The target is rhodanese from Nitrosomonadales, possibly a single domain of the protein.

Target sequence: MKFATFVRRSFITTLASIAFVSASPVFAEETPSTVKSVEIIDSVKAKSLMESGVKMYDVRVANEYAESHIKGTISIPYKNNSTNTPDFDGKLDVWDVTKLPSDMAQPLIIQGNSPIGWRHYKASVLAVKAGHKKVYWLRNGIAEWKAKGFPME

Starting minibinder sequence: SRRRRRLRRYRRFRRQFQSIVNRIESGNPSALLELIQLLAQADDDNVNDDDENLVATYLQKYAGSFSPGTFLFLSFLFSFVVLFR

Predicted starting complex, target first:
């Protein structure tokens, strides 16, 4: 049993019985529309790149991938513990960047849910930090891919 | 199998999530507490970015539907759930 998961459940139950606190509300933000050293692409280009052999990595939660995913993608689920900001603290998150290609010059595509999904933004940043030279980001995510009727499995 | 059982639990979570969302959008924003509680109890493998962002959107959209004290409580609860998942 993970300690953090257990503590979270217990704390929420306890908090419901405790008096009030003054915390800033968490507000929805879209992910950045530009990222240094990352090329943002749409589903048409992503499909073309995959047809030429570029690997796409789905960083969505594991149960989403198991339910259905973009045909031919490889699952590397991103566990998002850090605050959703452009300067997030990646040390708080759990993501195995070493499952990306070992050749840092090999192009790759990072893919998530949609433009408001922070997992694939954060994974794209971490891939660049790990030394990957050609990172593509399908920012519109699986939502756009599905909307275009492109292949799923 | 274990995989089939896990997927059935995930689908149940999805149905619960959507049922609460439908109630909020039908004019019952008090159900937002239930949505936050559902996220707090969910496995990490069930909750995606869109789920968390939707809760944040509802907090912003329905801020005026709650007393200031209730709004601050819901906001703190959600921030805590996100930070300590």
């Amino acid at each position: 049993m993970k300690f953090a998961t257990f503590v979270r459940r217990s704390f929420i139950t306890t908090l419901a019985s405790i008096a009030f606190v003054s915390a800033s509300p968490v507000f929805a933000e879209e992910t950045p529309s530009t990222v240094k050293s990352v090329e943002i692409i749409d589903s048409v280009k992503a499909k073309s790149l995959m047809e030429s052999g570029v690997k796409m990595y789905d960083v969505r939660v594991a149960n989403e991938y198991a339910e259905s995913h973009i045909k031919g993608t490889i699952s590397i689920p991103y566990k998002n513990n850090s605050t959703n900001t452009p300067d997030f603290d990646g040390k708080l998150d759990v993501w195995d960047v070493t499952k990306l290609p070992s050749d840092m010059a090999q192009p790759l595509i990072i893919q998530g849910n949609s433009p408001i999904g922070w997992r694939h933004y954060k994974a794209s940043v971490l891939a660049v930090k790990a030394g990957h030279k050609k990172v593509y980001w399908l920012r519109n995510g699986i939502a756009e891919w599905k909307a275009k009727g492109f292949p799923m499995e | 199998s274990r995989r089939r059982r896990r997927l059935r639990r995930y689908r149940r979570f999805r149905r619960q999530f959507q049922s609460i969302v439908n109630r909020i959008e039908s004019g019952n924003p008090s159900a937002l507490l239930e949505l936050i509680q559902l996220l707090a109890q969910a496995d990490d493998d069930n909750v995606n970015d869109d789920d968390e962002n939707l809760v944040a959107t509802y907090l912003q959209k329905y801020a005026g539907s709650f007393s200031p004290g209730t709004f601050l409580f819901l906001s703190f609860l959600f921030s805590f759930v996100v930070l300590f998942r």

Every structure and outcome here is a computed prediction, and no binding has been measured.

## Variant 1

Incorporating p.Asp44Pro and p.Asn46Val is predicted to reduce affinity sharply. In the parent sequence, the best design so far, these binder loop residues graze target Val61 and hydrogen-bond to target Asn63, respectively. The variant has no reliable placement and is dropped. Valine's side chain cannot hydrogen-bond and proline restricts the backbone, so either could be responsible.

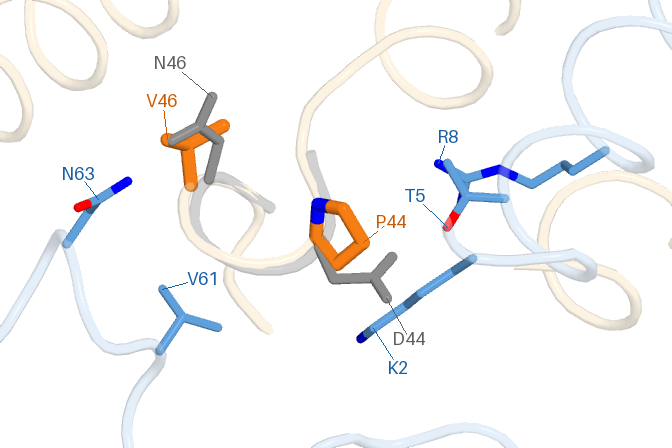
Edits p.Asp44Pro and p.Asn46Val overlaid on the parent pose near target Val61 and Asn63, with old side chains gray, new ones orange and target residues blue. Here and below, any dashes link polar atoms that lie close in one sampled model; a bond that most other predictions lack is treated as absent in the text.

## Variant 2

Together, p.Phe76Lys, p.Phe78Gln and p.Arg85Asn greatly weaken predicted binding. The two helix 4 phenylalanines rest against target Val21 and Val26, while terminal Arg85 only brushes target Asn81. Polar replacements plausibly suit those valines poorly, though the variant docks too uncertainly to tell. The parent sequence stays.

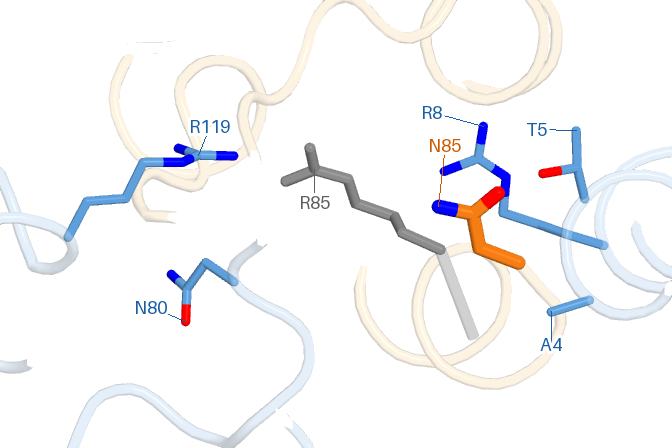
Edit p.Arg85Asn overlaid on the parent pose near target Asn80 and Arg119.

## Variant 3

Where p.Asp45Glu and p.Phe76Ser are made, this binder's predicted affinity is roughly preserved. Loop residue Glu45 gains a backbone hydrogen bond to target Asn63, while Ser76 only skims target Val21, which phenylalanine covered. Binder Asp50 gains target Ile116, and binder Arg6 stops packing against target Asn63. Phe76 appears dispensable, but neither edit is kept.

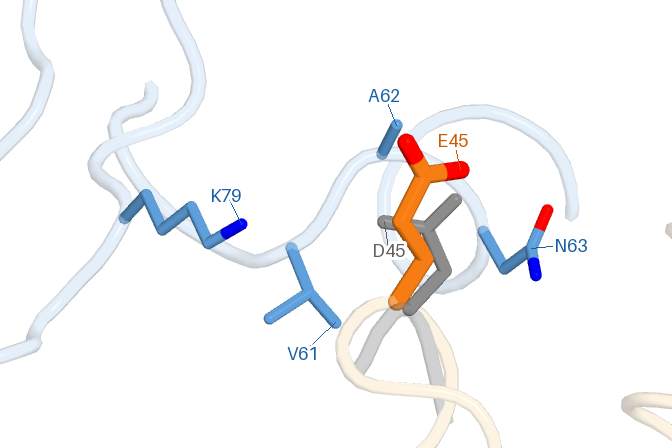
Edit p.Asp45Glu with target Val61, Ala62, Asn63 and Lys79.

## Variant 4

Were the binder to take on p.Leu7Phe, p.Leu39Asn and p.Ala40Glu, the predicted result would be a large loss of binding. Leu7 in helix 1 sits against target Ala66, whereas the two helix 2 positions make little or no target contact. No credible complex emerges, and the edits are discarded. Phenylalanine may crowd the interface, or the polar residues may disturb the binder's fold.

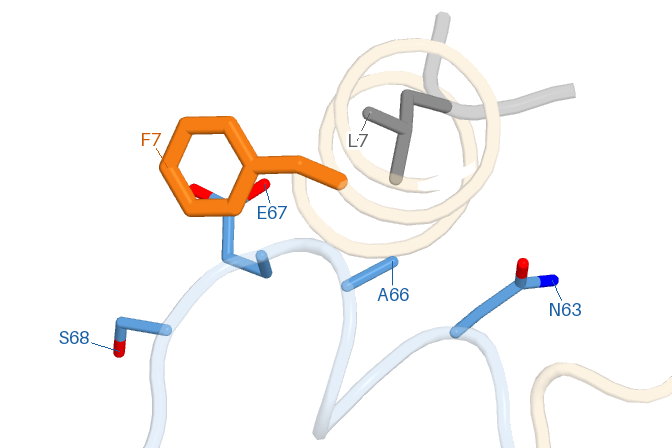
Edit p.Leu7Phe overlaid on the parent pose near target Asn63, Ala66 and Glu67.

## Variant 5

Incorporating p.Tyr10Met, p.Asn46Lys and p.Phe80Met is expected to reduce affinity greatly. Tyr10 in helix 1 lies across target Asn63, Glu64 and Glu67, and loop residue Asn46 hydrogen-bonds to the same Asn63; Phe80 is peripheral. Losing both the ring and the amide may undermine this patch, but the variant's position is unresolved. It is set aside.

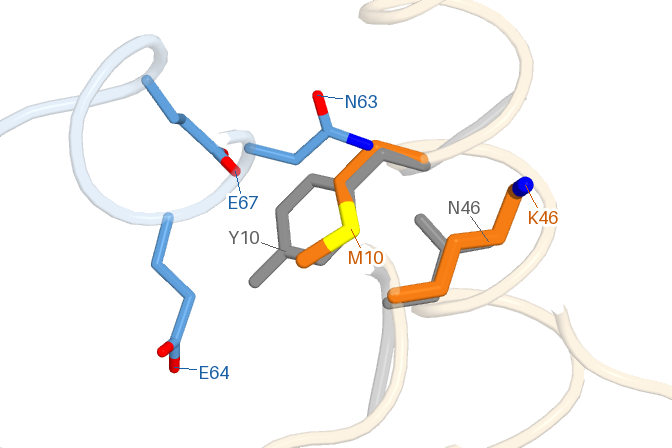
Edits p.Tyr10Met and p.Asn46Lys with target Asn63, Glu64 and Glu67.

## Variant 6

The combination of p.Asn53Thr, p.Thr57Leu and p.Gln60Arg greatly strengthens predicted binding. The binder repositions, and all three helix 3 residues now meet target Glu29. Thr53 retains asparagine's packing and backbone hydrogen bond with target Ile116. Leu57 replaces a marginal contact with target Ala28, and Arg60 trades glutamine's contact with target Phe27 for a salt bridge to Glu29.

Binder Asp50 also adds contacts with target Asn113, Ile116 and Gly117. Helix 3 seems better seated, though no single edit can be credited. This becomes the parent sequence.

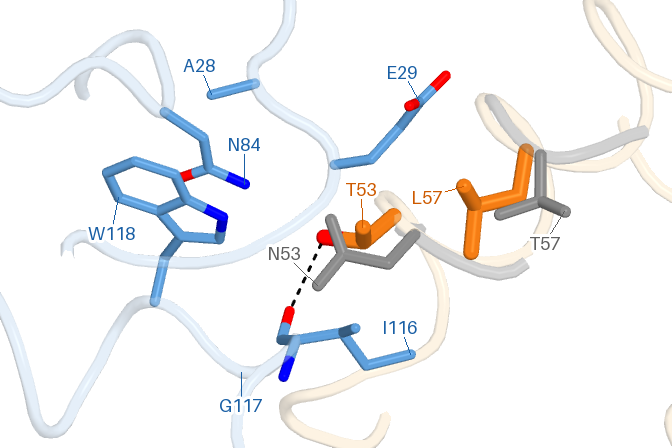
Edits p.Asn53Thr and p.Thr57Leu with target Ala28, Glu29 and Ile116.

## Variant 7

Where p.Asp45Glu, p.Leu72Ser and p.Ser75Val are made, predicted affinity climbs. In helix 4, Val75 nestles against target Phe20, Val21 and Phe27, where serine had no lasting contact, and binder Val82 gains target Val26. Position 72 stays marginal, and position 45 keeps its backbone bond to target Asn63.

As the binder resettles, its Leu57 and Arg60 leave target Glu29, so that salt bridge appears inessential. Added nonpolar burial is a plausible source of the gain. All three edits are carried forward.

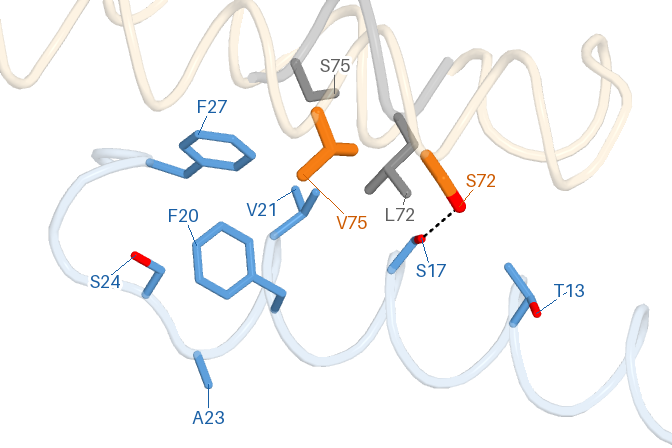
Edits p.Ser75Val and p.Leu72Ser with target Ser17, Phe20, Val21 and Phe27.

## Variant 8

Were the binder to take on p.Arg60Tyr, p.Phe71His and p.Val82Phe, a loss of binding would be expected. Arg60 now lies against target Val21 and Phe27 and hydrogen-bonds to the target backbone at Phe27 and Ala28; tyrosine merely grazes target Pro25. In helix 4, His71 gives up phenylalanine's hold on target Ser17, Ile18 and Val21, and Phe82 moves from target Val26 to Thr83. The displaced binder loses other Phe27 contacts too, suggesting a disrupted hydrophobic patch. The parent sequence stands.

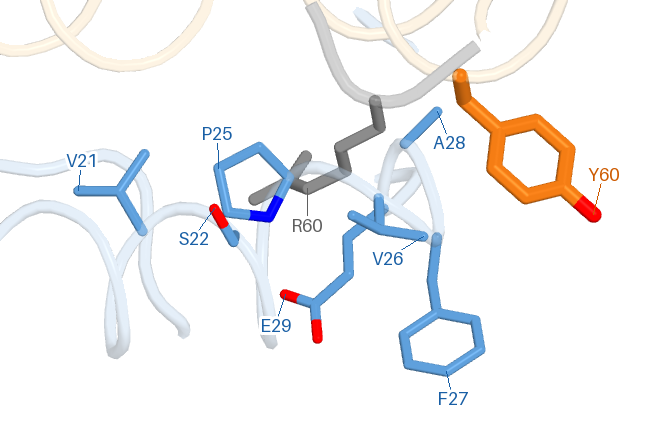
Edit p.Arg60Tyr with target Val21, Pro25, Phe27 and Ala28.

## Variant 9

Incorporating p.Glu45Asp, p.Thr53Gln and p.Val75Leu is predicted to cut affinity substantially. In an altered pose, Asp45 lacks the backbone bond to target Asn63. Gln53 still touches target Ile116 but loses threonine's hydrogen bond to it and the contact with target Glu29. Leu75 keeps target Val21 but not Phe20 or Phe27. The longer side chains at 53 and 75 may fit less snugly. None of the edits is retained.

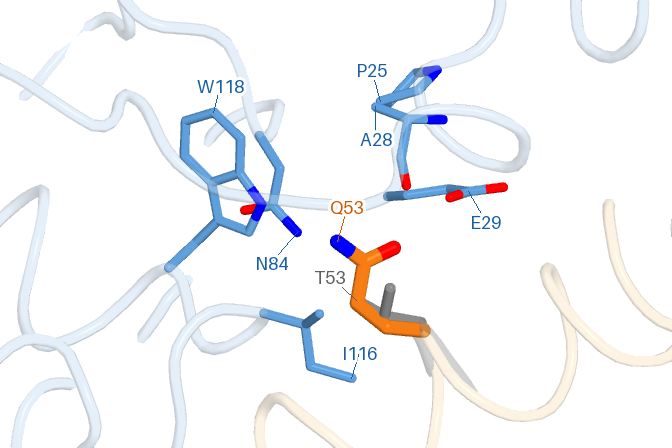
Edit p.Thr53Gln, with the old binder overlaid on the new pose, near target Glu29 and Ile116.

## Variant 10

Together, p.Leu57Tyr, p.Arg60Tyr and p.Ser79Gln markedly weaken predicted binding. Neither helix 3 tyrosine engages the target steadily, whereas Leu57 met target Ile116 and Arg60 held the target's Phe27 loop. The binder moves, Gln79 in helix 4 finds target Thr13, and binder Val75 loses target Val21 and Phe27. Again, tyrosine seems unable to reproduce arginine's backbone bonds. The variant is dropped.

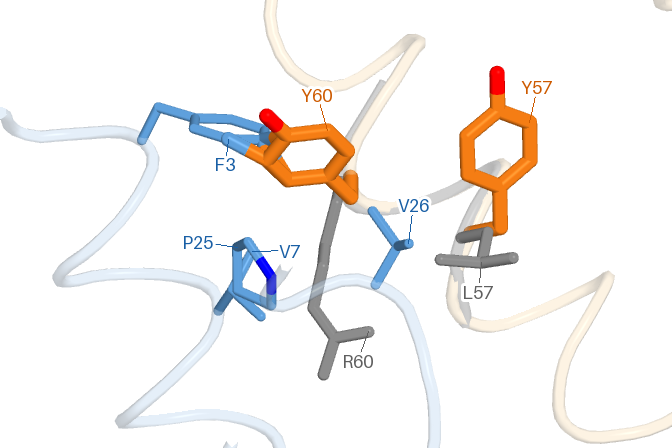
Edits p.Arg60Tyr and p.Leu57Tyr, with the old binder overlaid on the new pose, near target Pro25 and Val26.

## Variant 11

Where p.Leu7Ile, p.Asp49Glu and p.Asp50Met are made, predicted affinity falls steeply. Leu7 is now peripheral, but loop residue Asp49 forms a salt bridge with target Arg119 and bonds to the target backbone at Trp118 and Arg119. Asp50, starting helix 3, hydrogen-bonds to target Ser114 and the Gly117 backbone. The variant cannot be placed reliably and is not kept. Glutamate preserves charge but changes reach, while methionine removes a carboxylate; either could upset this network.

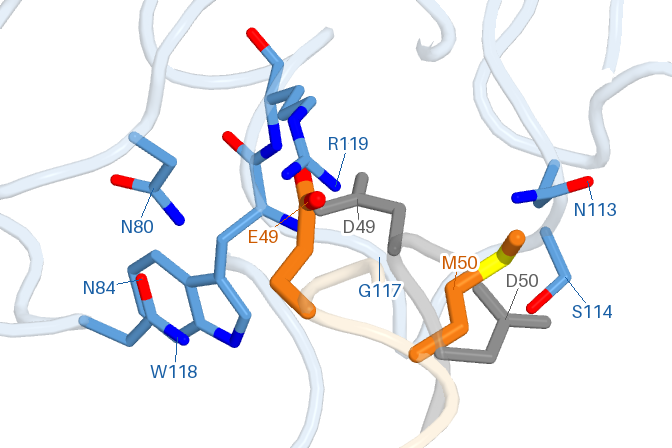
Edits p.Asp49Glu and p.Asp50Met overlaid on the parent pose near target Ser114, Gly117, Trp118 and Arg119.

## Variant 12

Were the binder to take on p.Arg3His, p.Asp49Ser and p.Ala56Gly, the modelled result would be weaker binding. Ser49 still hydrogen-bonds to target Arg119 but lacks aspartate's salt bridge and backbone bonds. Gly56 loses alanine's contact with target Phe27 and may loosen helix 3, while His3 forfeits only a glancing contact with target Ala66. A small polar residue seems to do only part of Asp49's job. The parent sequence is unchanged.

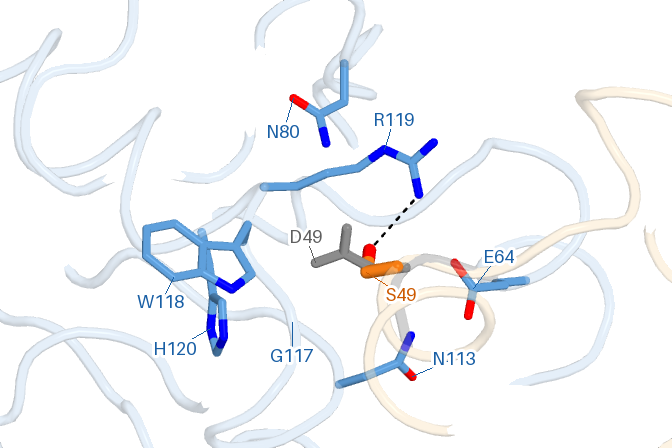
Edit p.Asp49Ser with target Gly117, Trp118 and Arg119.

## Variant 13

Incorporating p.Thr53Asn, p.Arg60Gln and p.Leu83Arg is expected to reduce affinity heavily. Asn53 keeps the bond to target Ile116, but Gln60 touches target Phe27 without arginine's backbone bonds, and Arg83 in helix 4 abandons leucine's contact with target Val26. The binder slides, pulling its Leu59 and Val75 off Phe27. The damage appears concentrated around that target loop, and the edits are discarded.

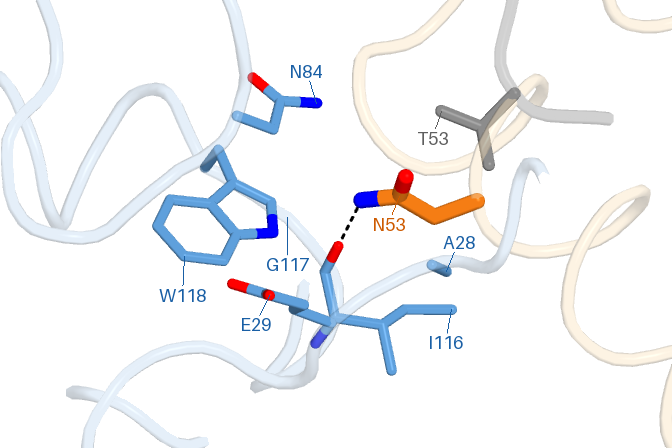
Edit p.Thr53Asn with target Ala28, Glu29 and Ile116.

## Variant 14

The combination of p.Tyr10Lys, p.Asp50Asn and p.Leu59Ile severely weakens predicted binding. The edits touch three patches: Tyr10's at target Asn63, Glu64 and Glu67, Asp50's around target Ser114, and Leu59's at target Phe27. Asparagine keeps aspartate's shape without its charge, which may matter, but with no dependable pose the causes cannot be separated. The parent sequence stays.

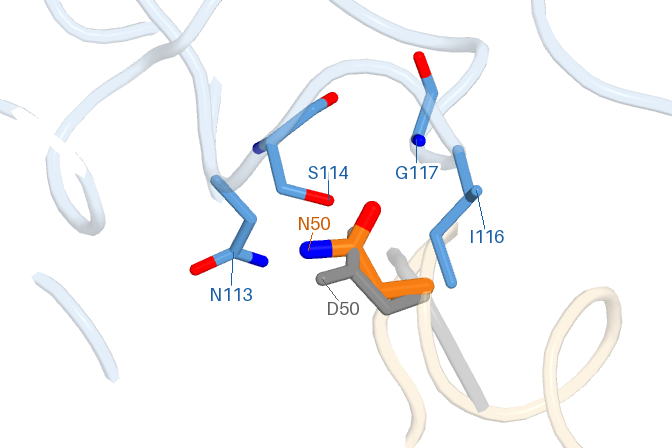
Edit p.Asp50Asn overlaid on the parent pose near target Asn113, Ser114, Ile116 and Gly117.

## Variant 15

Where p.Tyr10Phe, p.Asn48Tyr and p.Val75Ile are made, predicted affinity drops a long way. Phe10 keeps the ring that lay along target Asn63, Glu64 and Glu67. Tyr48 replaces a small loop amide bonded to target Glu64, and Ile75 adds bulk where valine met target Phe20, Val21 and Phe27. Crowding is possible, but the docking is too uncertain to show it. The variant is set aside.

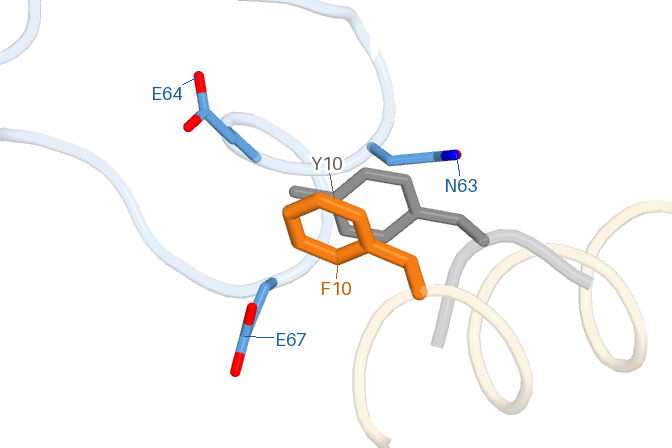
Edit p.Tyr10Phe with target Asn63, Glu64 and Glu67.

## Variant 16

Were the binder to take on p.Asp49Asn, p.Asp50Ile and p.Arg60Thr, a major loss of binding would be predicted. Both carboxylates facing the target's Ser114 to Arg119 stretch disappear, and threonine is probably too short to reach the target's Phe27 loop as arginine does. No trustworthy arrangement results, and the edits are dropped.

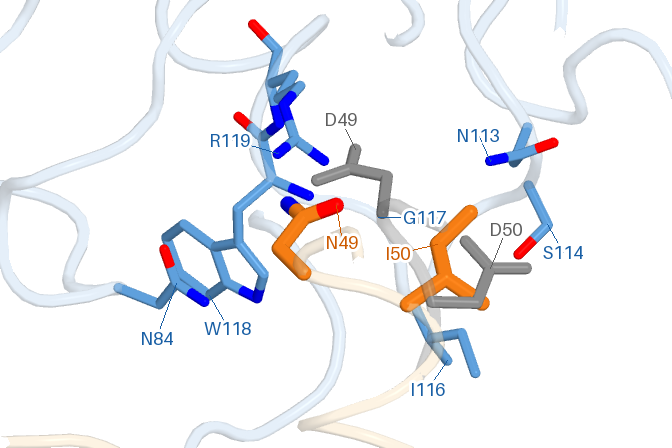
Edits p.Asp49Asn and p.Asp50Ile overlaid on the parent pose near target Ser114, Gly117 and Arg119.

## Variant 17

Incorporating p.Phe17Arg and p.Phe76Ser is predicted to boost affinity. Neither position, in helices 1 and 4, holds a steady target contact before or after, so direct contacts do not explain the gain. Elsewhere, binder Arg14 forms a salt bridge with target Glu67 and binder Asp44 meets target Lys79, while binder Asn48 leaves target Glu64. This becomes the parent sequence.

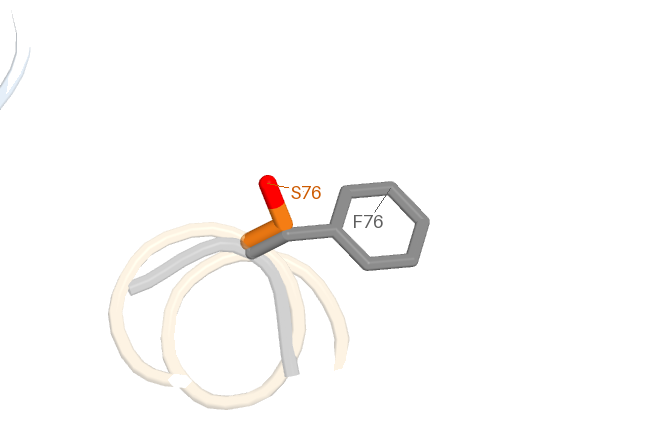
Edit p.Phe76Ser, with no target residue close enough to draw.

## Variant 18

Together, p.Glu52Ala, p.Leu54Met and p.Phe78His greatly weaken predicted binding. In helix 3, Ala52 cannot make glutamate's hydrogen bond to target Asn84, and Met54 only skims target Ile116, where leucine sat firmly. His78 in helix 4 still meets target Phe27, with a more polar ring. New contacts from the binder's loop apparently fail to compensate, and the parent sequence stands.

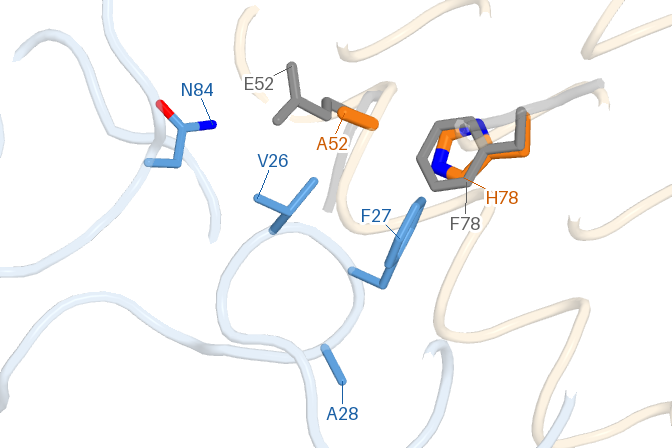
Edits p.Glu52Ala and p.Phe78His with target Val26, Phe27, Ala28 and Asn84.

## What the predictions favor

The best design is variant 17, which also carries the edits of variants 6 and 7. Its modelled interface is confident, and its predicted binding is far better than that of the starting design.

Final sequence: SRRRRRLRRYRRFRRQRQSIVNRIESGNPSALLELIQLLAQADDENVNDDDETLVALYLRKYAGSFSPGTFSFLVSLFSFVVLFR

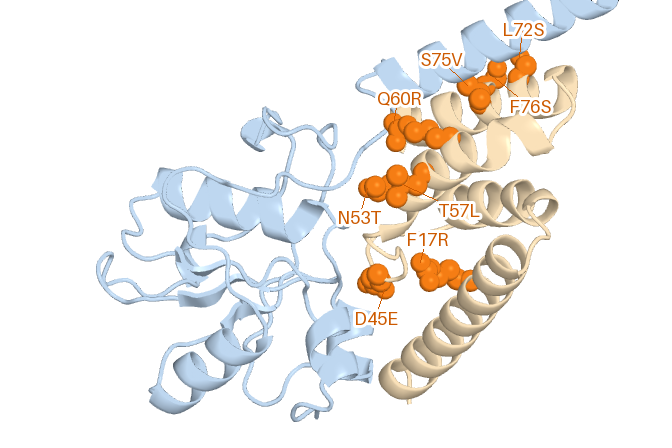
The final complex, with the target pale blue, the binder pale orange and side chains that differ from the start as orange spheres.

Along target Asn113 to Arg119, the predictions favor short acidic side chains at binder positions 49 and 50, which hydrogen-bond to the target backbone while Asp49 pairs with Arg119. Beside them, compact Thr53 and nonpolar Leu54 cover target Ile116, and Glu52 bonds to target Asn84.

The target's hydrophobic surface from Ile18 to Phe27 favors nonpolar partners: binder Ala56, Phe71, Val75, Phe78, Val82 and Leu83. Position 60 favors arginine, apparently for its reach to the target backbone more than for a salt bridge. At the target's Asn63 to Glu67 helix, the favored binder residues are Tyr10 for packing, Asn46 for hydrogen bonding, and Arg11 and Arg14 opposite Glu67.

The predictions argue against replacing either aspartate, exchanging Tyr10 or Arg60, enlarging Val75, or putting polar residues against the hydrophobic surface. Binder positions 17, 72 and 76, with little or no target contact, accept polar side chains. Every variant combines several edits, so these preferences are inferences from groups of changes.